The target is a protein-tyrosine-phosphatase from Pseudomonadota: MSFEKILVVCVGNICRSPIGEALLRKQHPNLIVKSAGLSALVGEGADEKAIQVMDEWHIDMRSHRAQQLTQELMQTFDLVLCMSKDQESWIKQNYSSQRGKVYRIGHWINENVADPYKLPIEKFYESRAVLSEAVESWKDKLA

The starting design is a 65-residue minibinder: GLKGLSIEELKKKLKEIGLDKFYEKMGISEEKAEKLVEALKKRNIPITEENRELVKEVIRNYAAQ

Here is the predicted structure of the unmutated complex.
């Protein structure tokens, strides 16, 4: 199967999915990668701590603006990658015709990505680490 | 069901799934609590044990700190 458009999803679209989007886009510069939130903080930029931990990897996320997951986005994208089994189940239930394209971003490493929002920066480093491993695990699947 | 969900019913349902203390710790203002209720309804996120972790994440979006 050939993938061209990848959508990364978390709840707020300000912490985890912007990091996942940025990492996946860097790994696969020829793919279209975007992100959205299940209950997004629409219009907000990426969290300050998310920006900080990614700046250390020379990845600038300041242009990011949170957007709401919609039926149109679910129809447009070839693959939808979320943070946890709970999110995966919710998406499949509410967008059942597209359930075949929904996976956890940590699917191949069998990991959820914990929500770091409103927690110390150490939790953002932990999320970045899991997201990095998860994105790497998709490398040969998306090539 | 989420029909007729109010702040009062939200707190009752959160207690039933063990999130009442978590909710109080978040320090959510009355104004933000109304927005939280609206979000749970609009996004069809039932307040159930099955959805407990997702509900926590949505609540945290409205936390004071």
């Amino acid at each position: 199967m050939s993938f061209e458009k990848i959508l990364v999803v978390c709840v707020g679209n300000i912490c985890r999915s912007p990091i996942g989007e940025a990492l996946l886009r860097k790994q696969h510069p020829n793919l279209i990668v975007k992100s959205a939130g299940l209950s997004a903080l629409v219009g907000e930029g990426a969290d300050e701590k998310a920006i900080q931990v990614m700046d250390e990897w020379h990845i600038d996320m300041r242009s990011h603006r949170a957007q709401q997951l919609t039926q149109e986005l679910m129809q447009t994208f070839d693959l939808v990658l979320c943070m946890s089994k709970d999110q995966e189940s919710w998406i499949k239930q509410n967008y059942s015709s597209q359930r075949g394209k929904v996976y956890r971003i940590g699917h191949w490493i069998n990991e959820n990505v914990a929500d770091p929002y409103k927690l110390p920066i150490e939790k953002f480093y932990e999320s970045r680490a899991v997201l990095s491993e998860a994105v790497e695990s998709w490398k040969d699947k998306l090539a | 069901g989420l029909k007729g969900l109010s702040i009062e019913e939200l707190k009752k349902k959160l207690k039933e799934i063990g999130l009442d203390k978590f909710y109080e710790k978040m320090g959510i203002s009355e104004e933000k609590a109304e927005k939280l209720v609206e979000a749970l309804k609009k996004r069809n996120i039932p307040i159930t044990e099955e959805n407990r972790e997702l509900v926590k994440e949505v609540i945290r979006n409205y936390a004071a700190q």

The target's site combines helix residues, including Arg16, Gln87 and Trp90, with loops carrying Val11, Ser39, Leu41, Gln68, Asp115 and Tyr117. Every structure here, and every gain, loss or tie, is computed rather than measured. Each design is made from the baseline, the best binder so far, and compared with it.

What happens if we change binder arginine 43 to tyrosine? In helix 3, Arg43 lies against the target's Ser39 and Gln68 and hydrogen-bonds to the latter.

Prediction: The design ranks far worse, with no reliable binding arrangement. A rigid ring probably cannot reproduce arginine's flexible reach to Gln68.

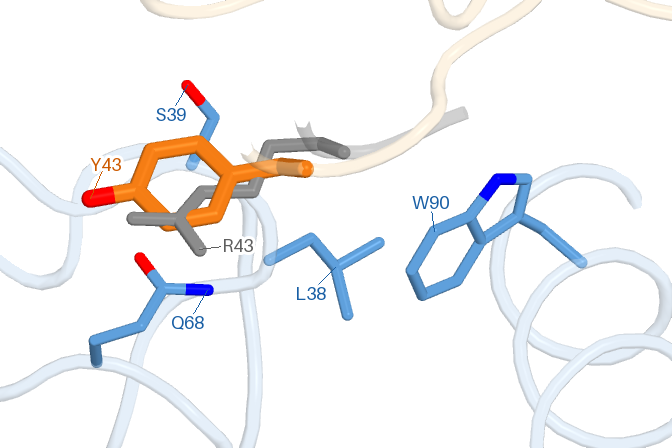
Arginine 43 to tyrosine, with the old side chain gray, the new one orange, and target Leu38, Ser39, Gln68 and Trp90 blue. Here and below, any dashes link polar atoms that lie close in one sampled model; the text follows the consensus of the predictions, so the two can differ.

What about valine 58 to serine, in helix 4? Val58 only grazes the target's Val11 and Ser39.

Prediction: It scores far below the baseline, and its placement is uncertain. Such light contacts do not explain the loss, though valine may support the binder's own hydrophobic packing.

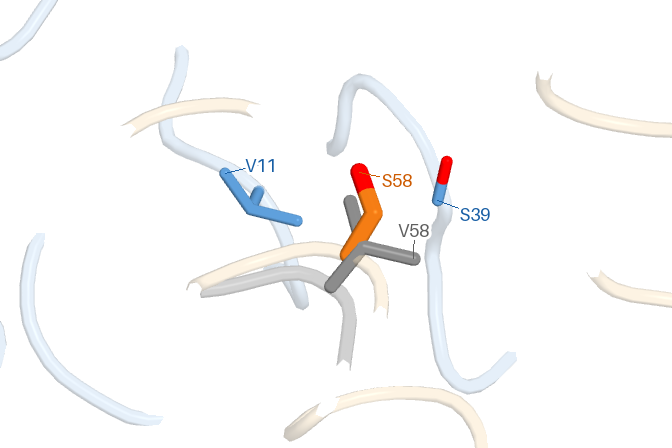
Valine 58 to serine, beside target Val11 and Ser39.

Further along helix 4, Asn61 rests on the target's Leu41. How does asparagine 61 to serine fare?

Prediction: The design is predicted to bind more weakly and has no dependable pose. Serine may be too short to reach Leu41.

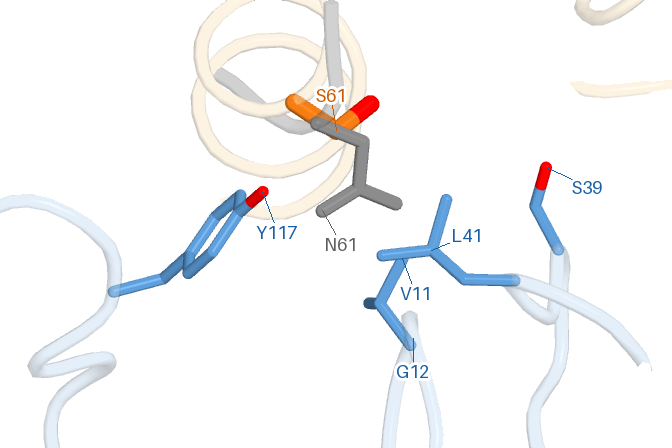
Asparagine 61 to serine, near target Leu41 and Tyr117.

Leu54, also in helix 4, meets the target's Trp90. What follows from leucine 54 to isoleucine?

Prediction: This design is predicted to bind far more tightly and becomes the baseline. Ile54 keeps Trp90 and adds the target's Asp86 and Gln87. Branching nearer the backbone seems to fit the same hydrophobic volume more snugly against this target helix.

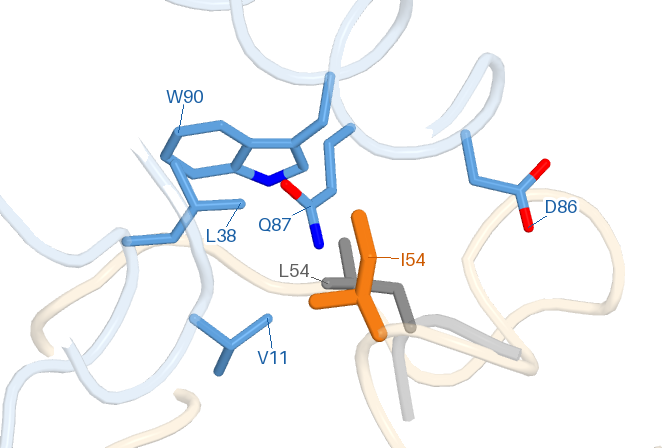
Leucine 54 to isoleucine, with target Asp86, Gln87 and Trp90.

What does glutamate 57 to tryptophan do? From helix 4, Glu57 forms a salt bridge with the target's Arg16 and touches its Val11 and like-charged Asp115.

Prediction: The substitution is predicted to diminish binding greatly, leaving no trustworthy complex. Losing the salt bridge and inserting a bulky ring probably outweigh any relief of repulsion from Asp115.

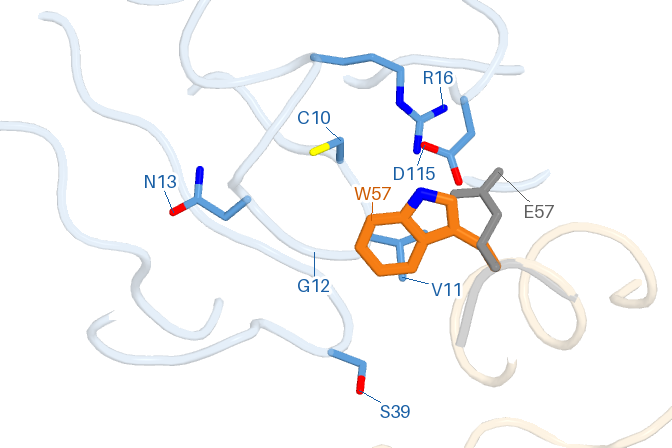
Glutamate 57 to tryptophan, overlaid on the earlier pose, with target Val11, Arg16 and Asp115.

Return to binder Asn61 and its contact with target Leu41. What would you expect of asparagine 61 to phenylalanine?

Prediction: It ranks far worse and cannot be placed with confidence. Since serine also loses ground, this position may need a medium-sized polar side chain.

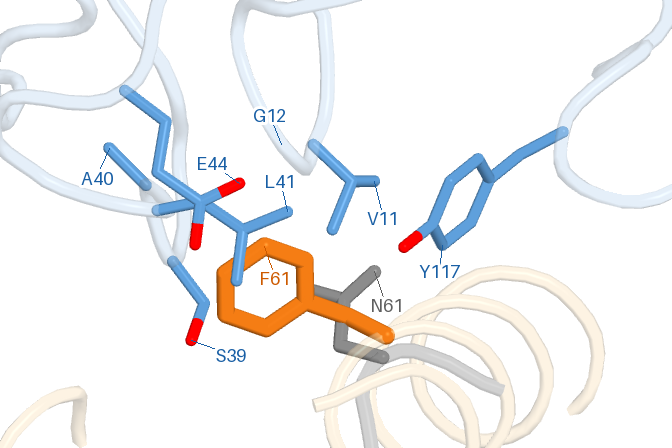
Asparagine 61 to phenylalanine, overlaid on the earlier pose, near target Leu41 and Tyr117.

In helix 3, the binder's Ala39 just brushes the target's Ser39. What comes of alanine 39 to leucine?

Prediction: The design scores above the baseline, so Leu39 is carried forward with Ile54. Leucine still only brushes target Ser39. Elsewhere, binder Ala64 and Gln65 gain contacts with target Tyr117 and Leu41 respectively, while binder Arg60 loses its packing against target Tyr117 and Lys118. The benefit may be indirect, through a small shift in how helix 4 sits.

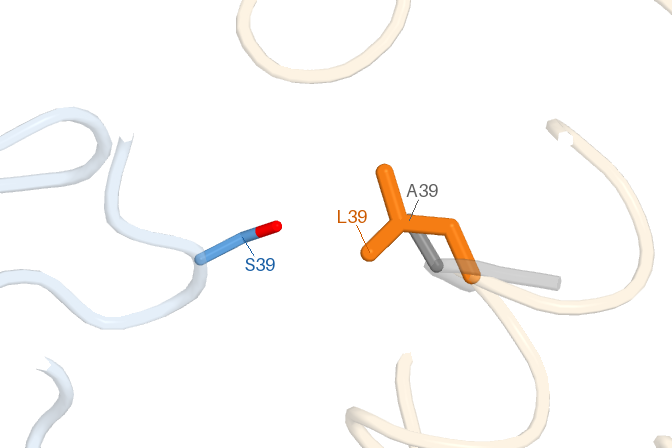
Alanine 39 to leucine, beside target Ser39.

On this baseline, how does arginine 43 to tyrosine behave? Arg43 still touches target Ser39 and hydrogen-bonds to target Gln68.

Prediction: Again it scores far below the baseline, with its position unresolved. Ile54 and Leu39 apparently cannot make up for the missing arginine.

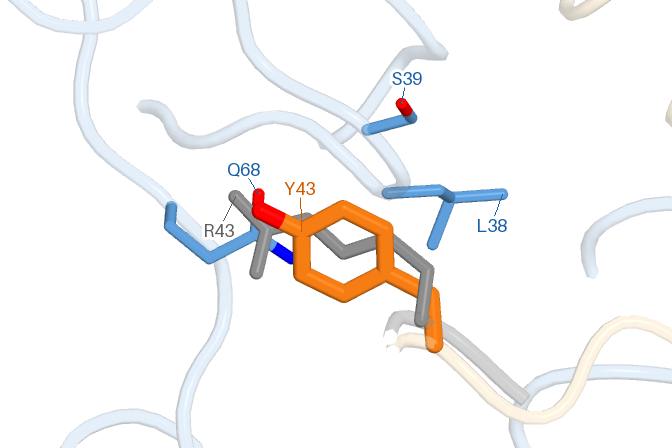
Arginine 43 to tyrosine, with target Leu38, Ser39 and Gln68.

Near the end of helix 4, Ala64 sits against the target's Tyr117. Where does alanine 64 to isoleucine leave us?

Prediction: The design ranks worse. Ile64 touches target Tyr117 and Lys118, and binder Ile54 gains target Leu38, so the contacts do not account for the decline. One possibility is that isoleucine suits this helix end less well than alanine.

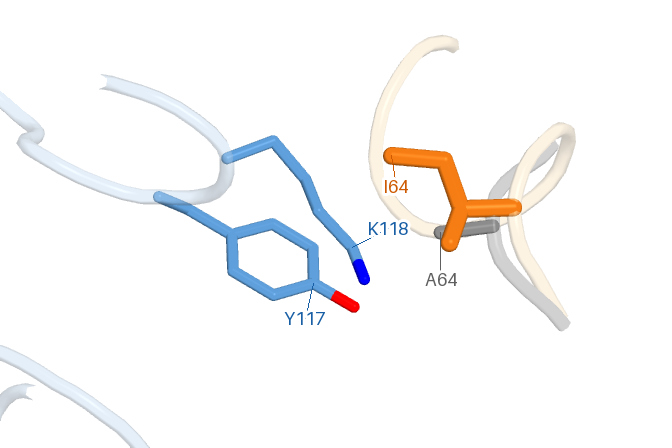
Alanine 64 to isoleucine, beside target Tyr117 and Lys118.

What about arginine 43 to leucine, which offers target Ser39 and Gln68 a hydrocarbon in place of their charged partner?

Prediction: This binder is predicted to bind far more weakly, and no convincing pose emerges. Leucine's side chain cannot hydrogen-bond, which likely matters on this polar patch.

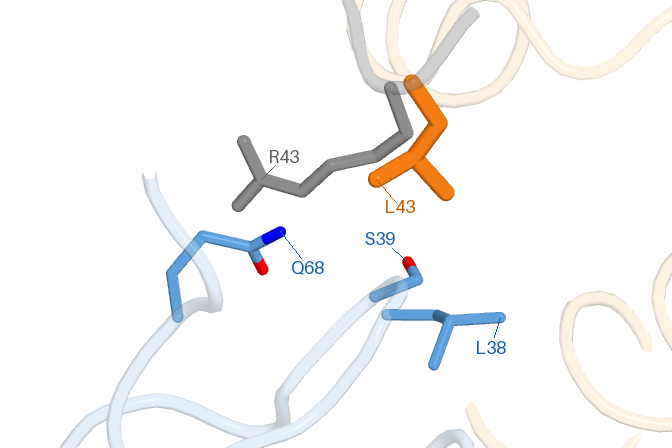
Arginine 43 to leucine, overlaid on the earlier pose, with target Ser39 and Gln68.

And arginine 43 to asparagine, which presents a short amide to the same target pair?

Prediction: It scores below the baseline, though the drop is smaller than with tyrosine or leucine. Asn43 touches and hydrogen-bonds to target Ser39 but loses Gln68, while binder Arg60 regains target Tyr117. A compact polar group seems to preserve part of the interaction, with arginine's length or charge supplying the rest.

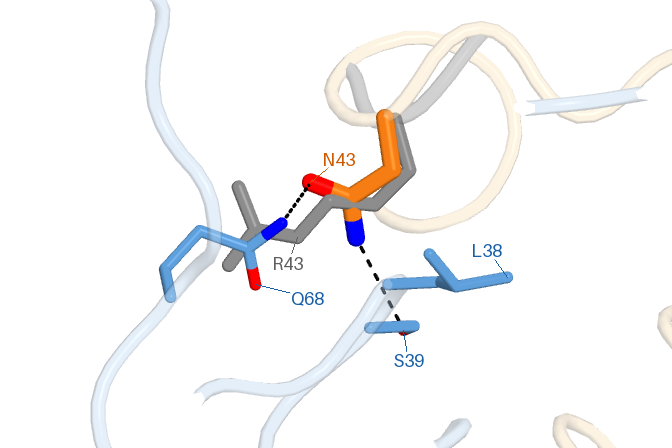
Arginine 43 to asparagine, near target Ser39 and Gln68.

From a binder loop, Glu50 hydrogen-bonds to the target's Gln93. What is the effect of glutamate 50 to methionine?

Prediction: The substitution is predicted to diminish binding sharply, and the bound geometry is unclear. Methionine is a poor hydrogen-bond acceptor, so loss of the Gln93 link is a plausible cause.

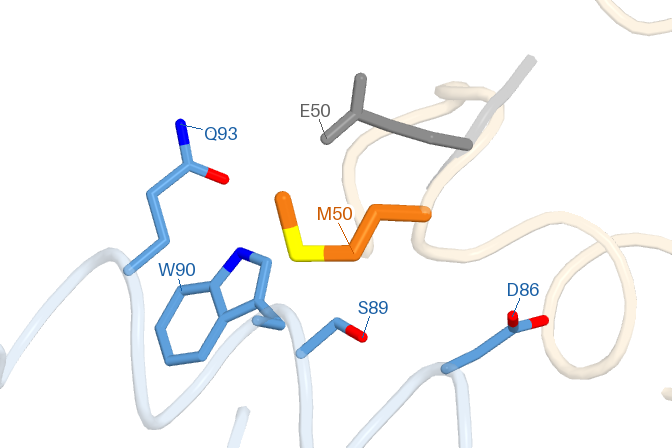
Glutamate 50 to methionine, with target Trp90 and Gln93.

Back in helix 4, Ile54 nestles against the target's Asp86, Gln87 and Trp90. What results from isoleucine 54 to threonine?

Prediction: The design scores far below the baseline and finds no well-defined place on the target. Threonine branches like isoleucine but is smaller and polar, suggesting that this position needs hydrophobic bulk as well as shape.

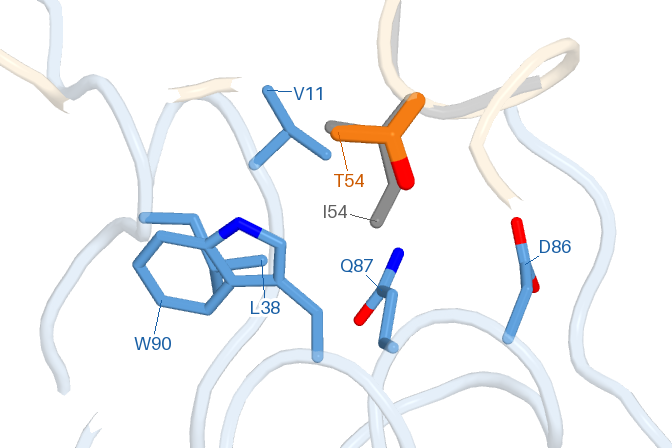
Isoleucine 54 to threonine, overlaid on the earlier pose, with target Asp86, Gln87 and Trp90.

In a binder loop, Asn51 makes only glancing contact with the target's Trp90. How would asparagine 51 to phenylalanine do?

Prediction: It ranks far worse, with no credible placement. The faint original contact explains little; perhaps the loop's shape depends on asparagine or leaves no room for a ring.

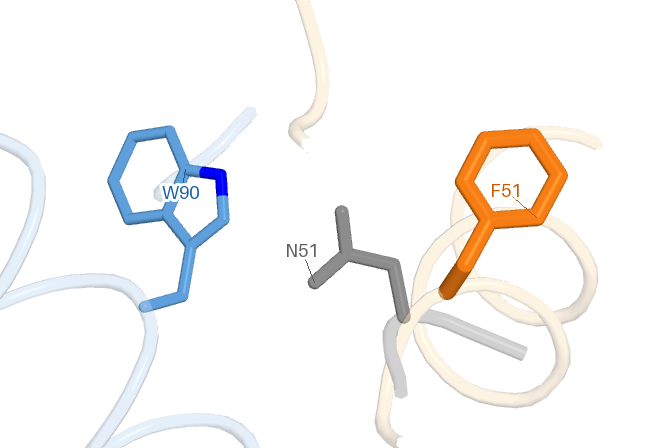
Asparagine 51 to phenylalanine, overlaid on the earlier pose, beside target Trp90.

Another binder loop residue, Ile45, leans on the target's Trp90. What happens with isoleucine 45 to methionine?

Prediction: The design is predicted to bind far more weakly, and its orientation is in doubt. Both residues are hydrophobic, but flexible methionine may brace the tryptophan less firmly than branched isoleucine.

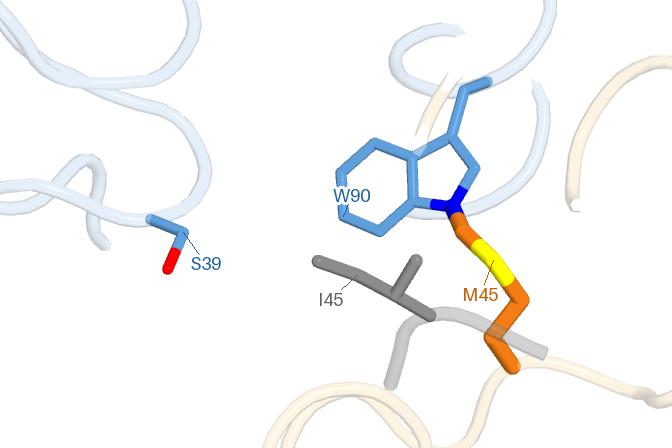
Isoleucine 45 to methionine, with target Ser39 and Trp90.

From helix 4, Arg60 forms a salt bridge with the target's Asp115. How does arginine 60 to glutamine compare?

Prediction: It ranks about the same, and the baseline keeps Arg60. Gln60 hydrogen-bonds to the backbone of target Tyr117 and touches target Lys118, while binder Ile54 gains target Leu38. These contacts may offset the lost salt bridge.

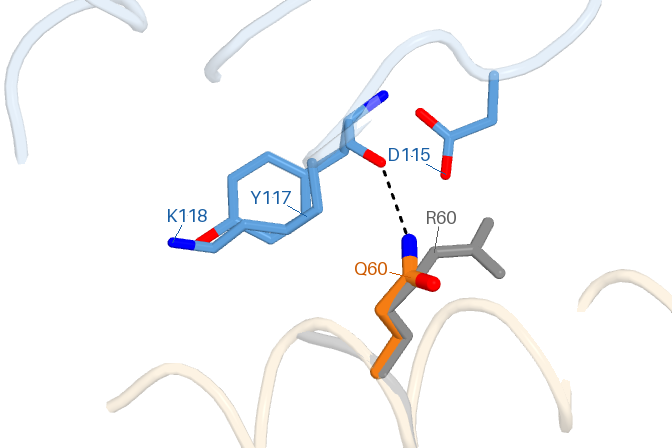
Arginine 60 to glutamine, with target Asp115, Tyr117 and Lys118.

The best design overall combines leucine 54 to isoleucine with alanine 39 to leucine. It ranks far better than the start and has a confidently predicted interface. Its sequence is: GLKGLSIEELKKKLKEIGLDKFYEKMGISEEKAEKLVELLKKRNIPITEENREIVKEVIRNYAAQ

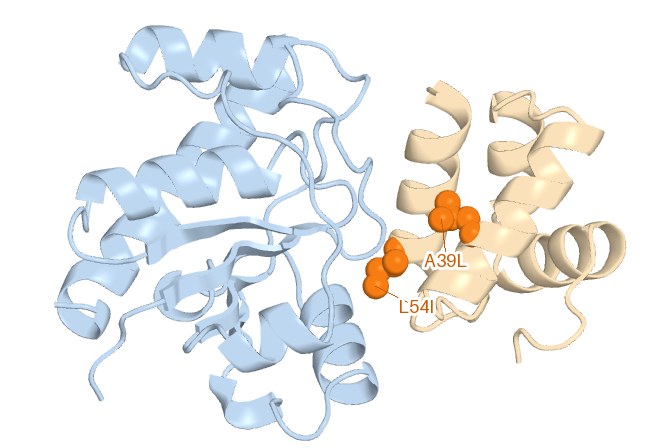
The final complex, with the target pale blue, the binder pale orange, and the substituted Leu39 and Ile54 side chains as orange spheres.

What, then, does this target want from a binder? The predictions favor branched hydrophobic side chains against target Trp90, namely Ile45 and Ile54. Around them they favor polar partners: Arg43 reaching target Gln68, Glu50 bonding to target Gln93, Glu57 pairing with target Arg16, and medium-sized Asn61 against target Leu41 and Tyr117.

On the binder's side, they also favor Leu39, Asn51 and Val58 despite their light contacts, and a small residue at 64, while position 60 accepts arginine or glutamine. They argue against aromatic rings at 43, 51, 57 or 61, leucine or asparagine at 43, small hydroxyl side chains at 54, 58 or 61, and methionine at 45 or 50.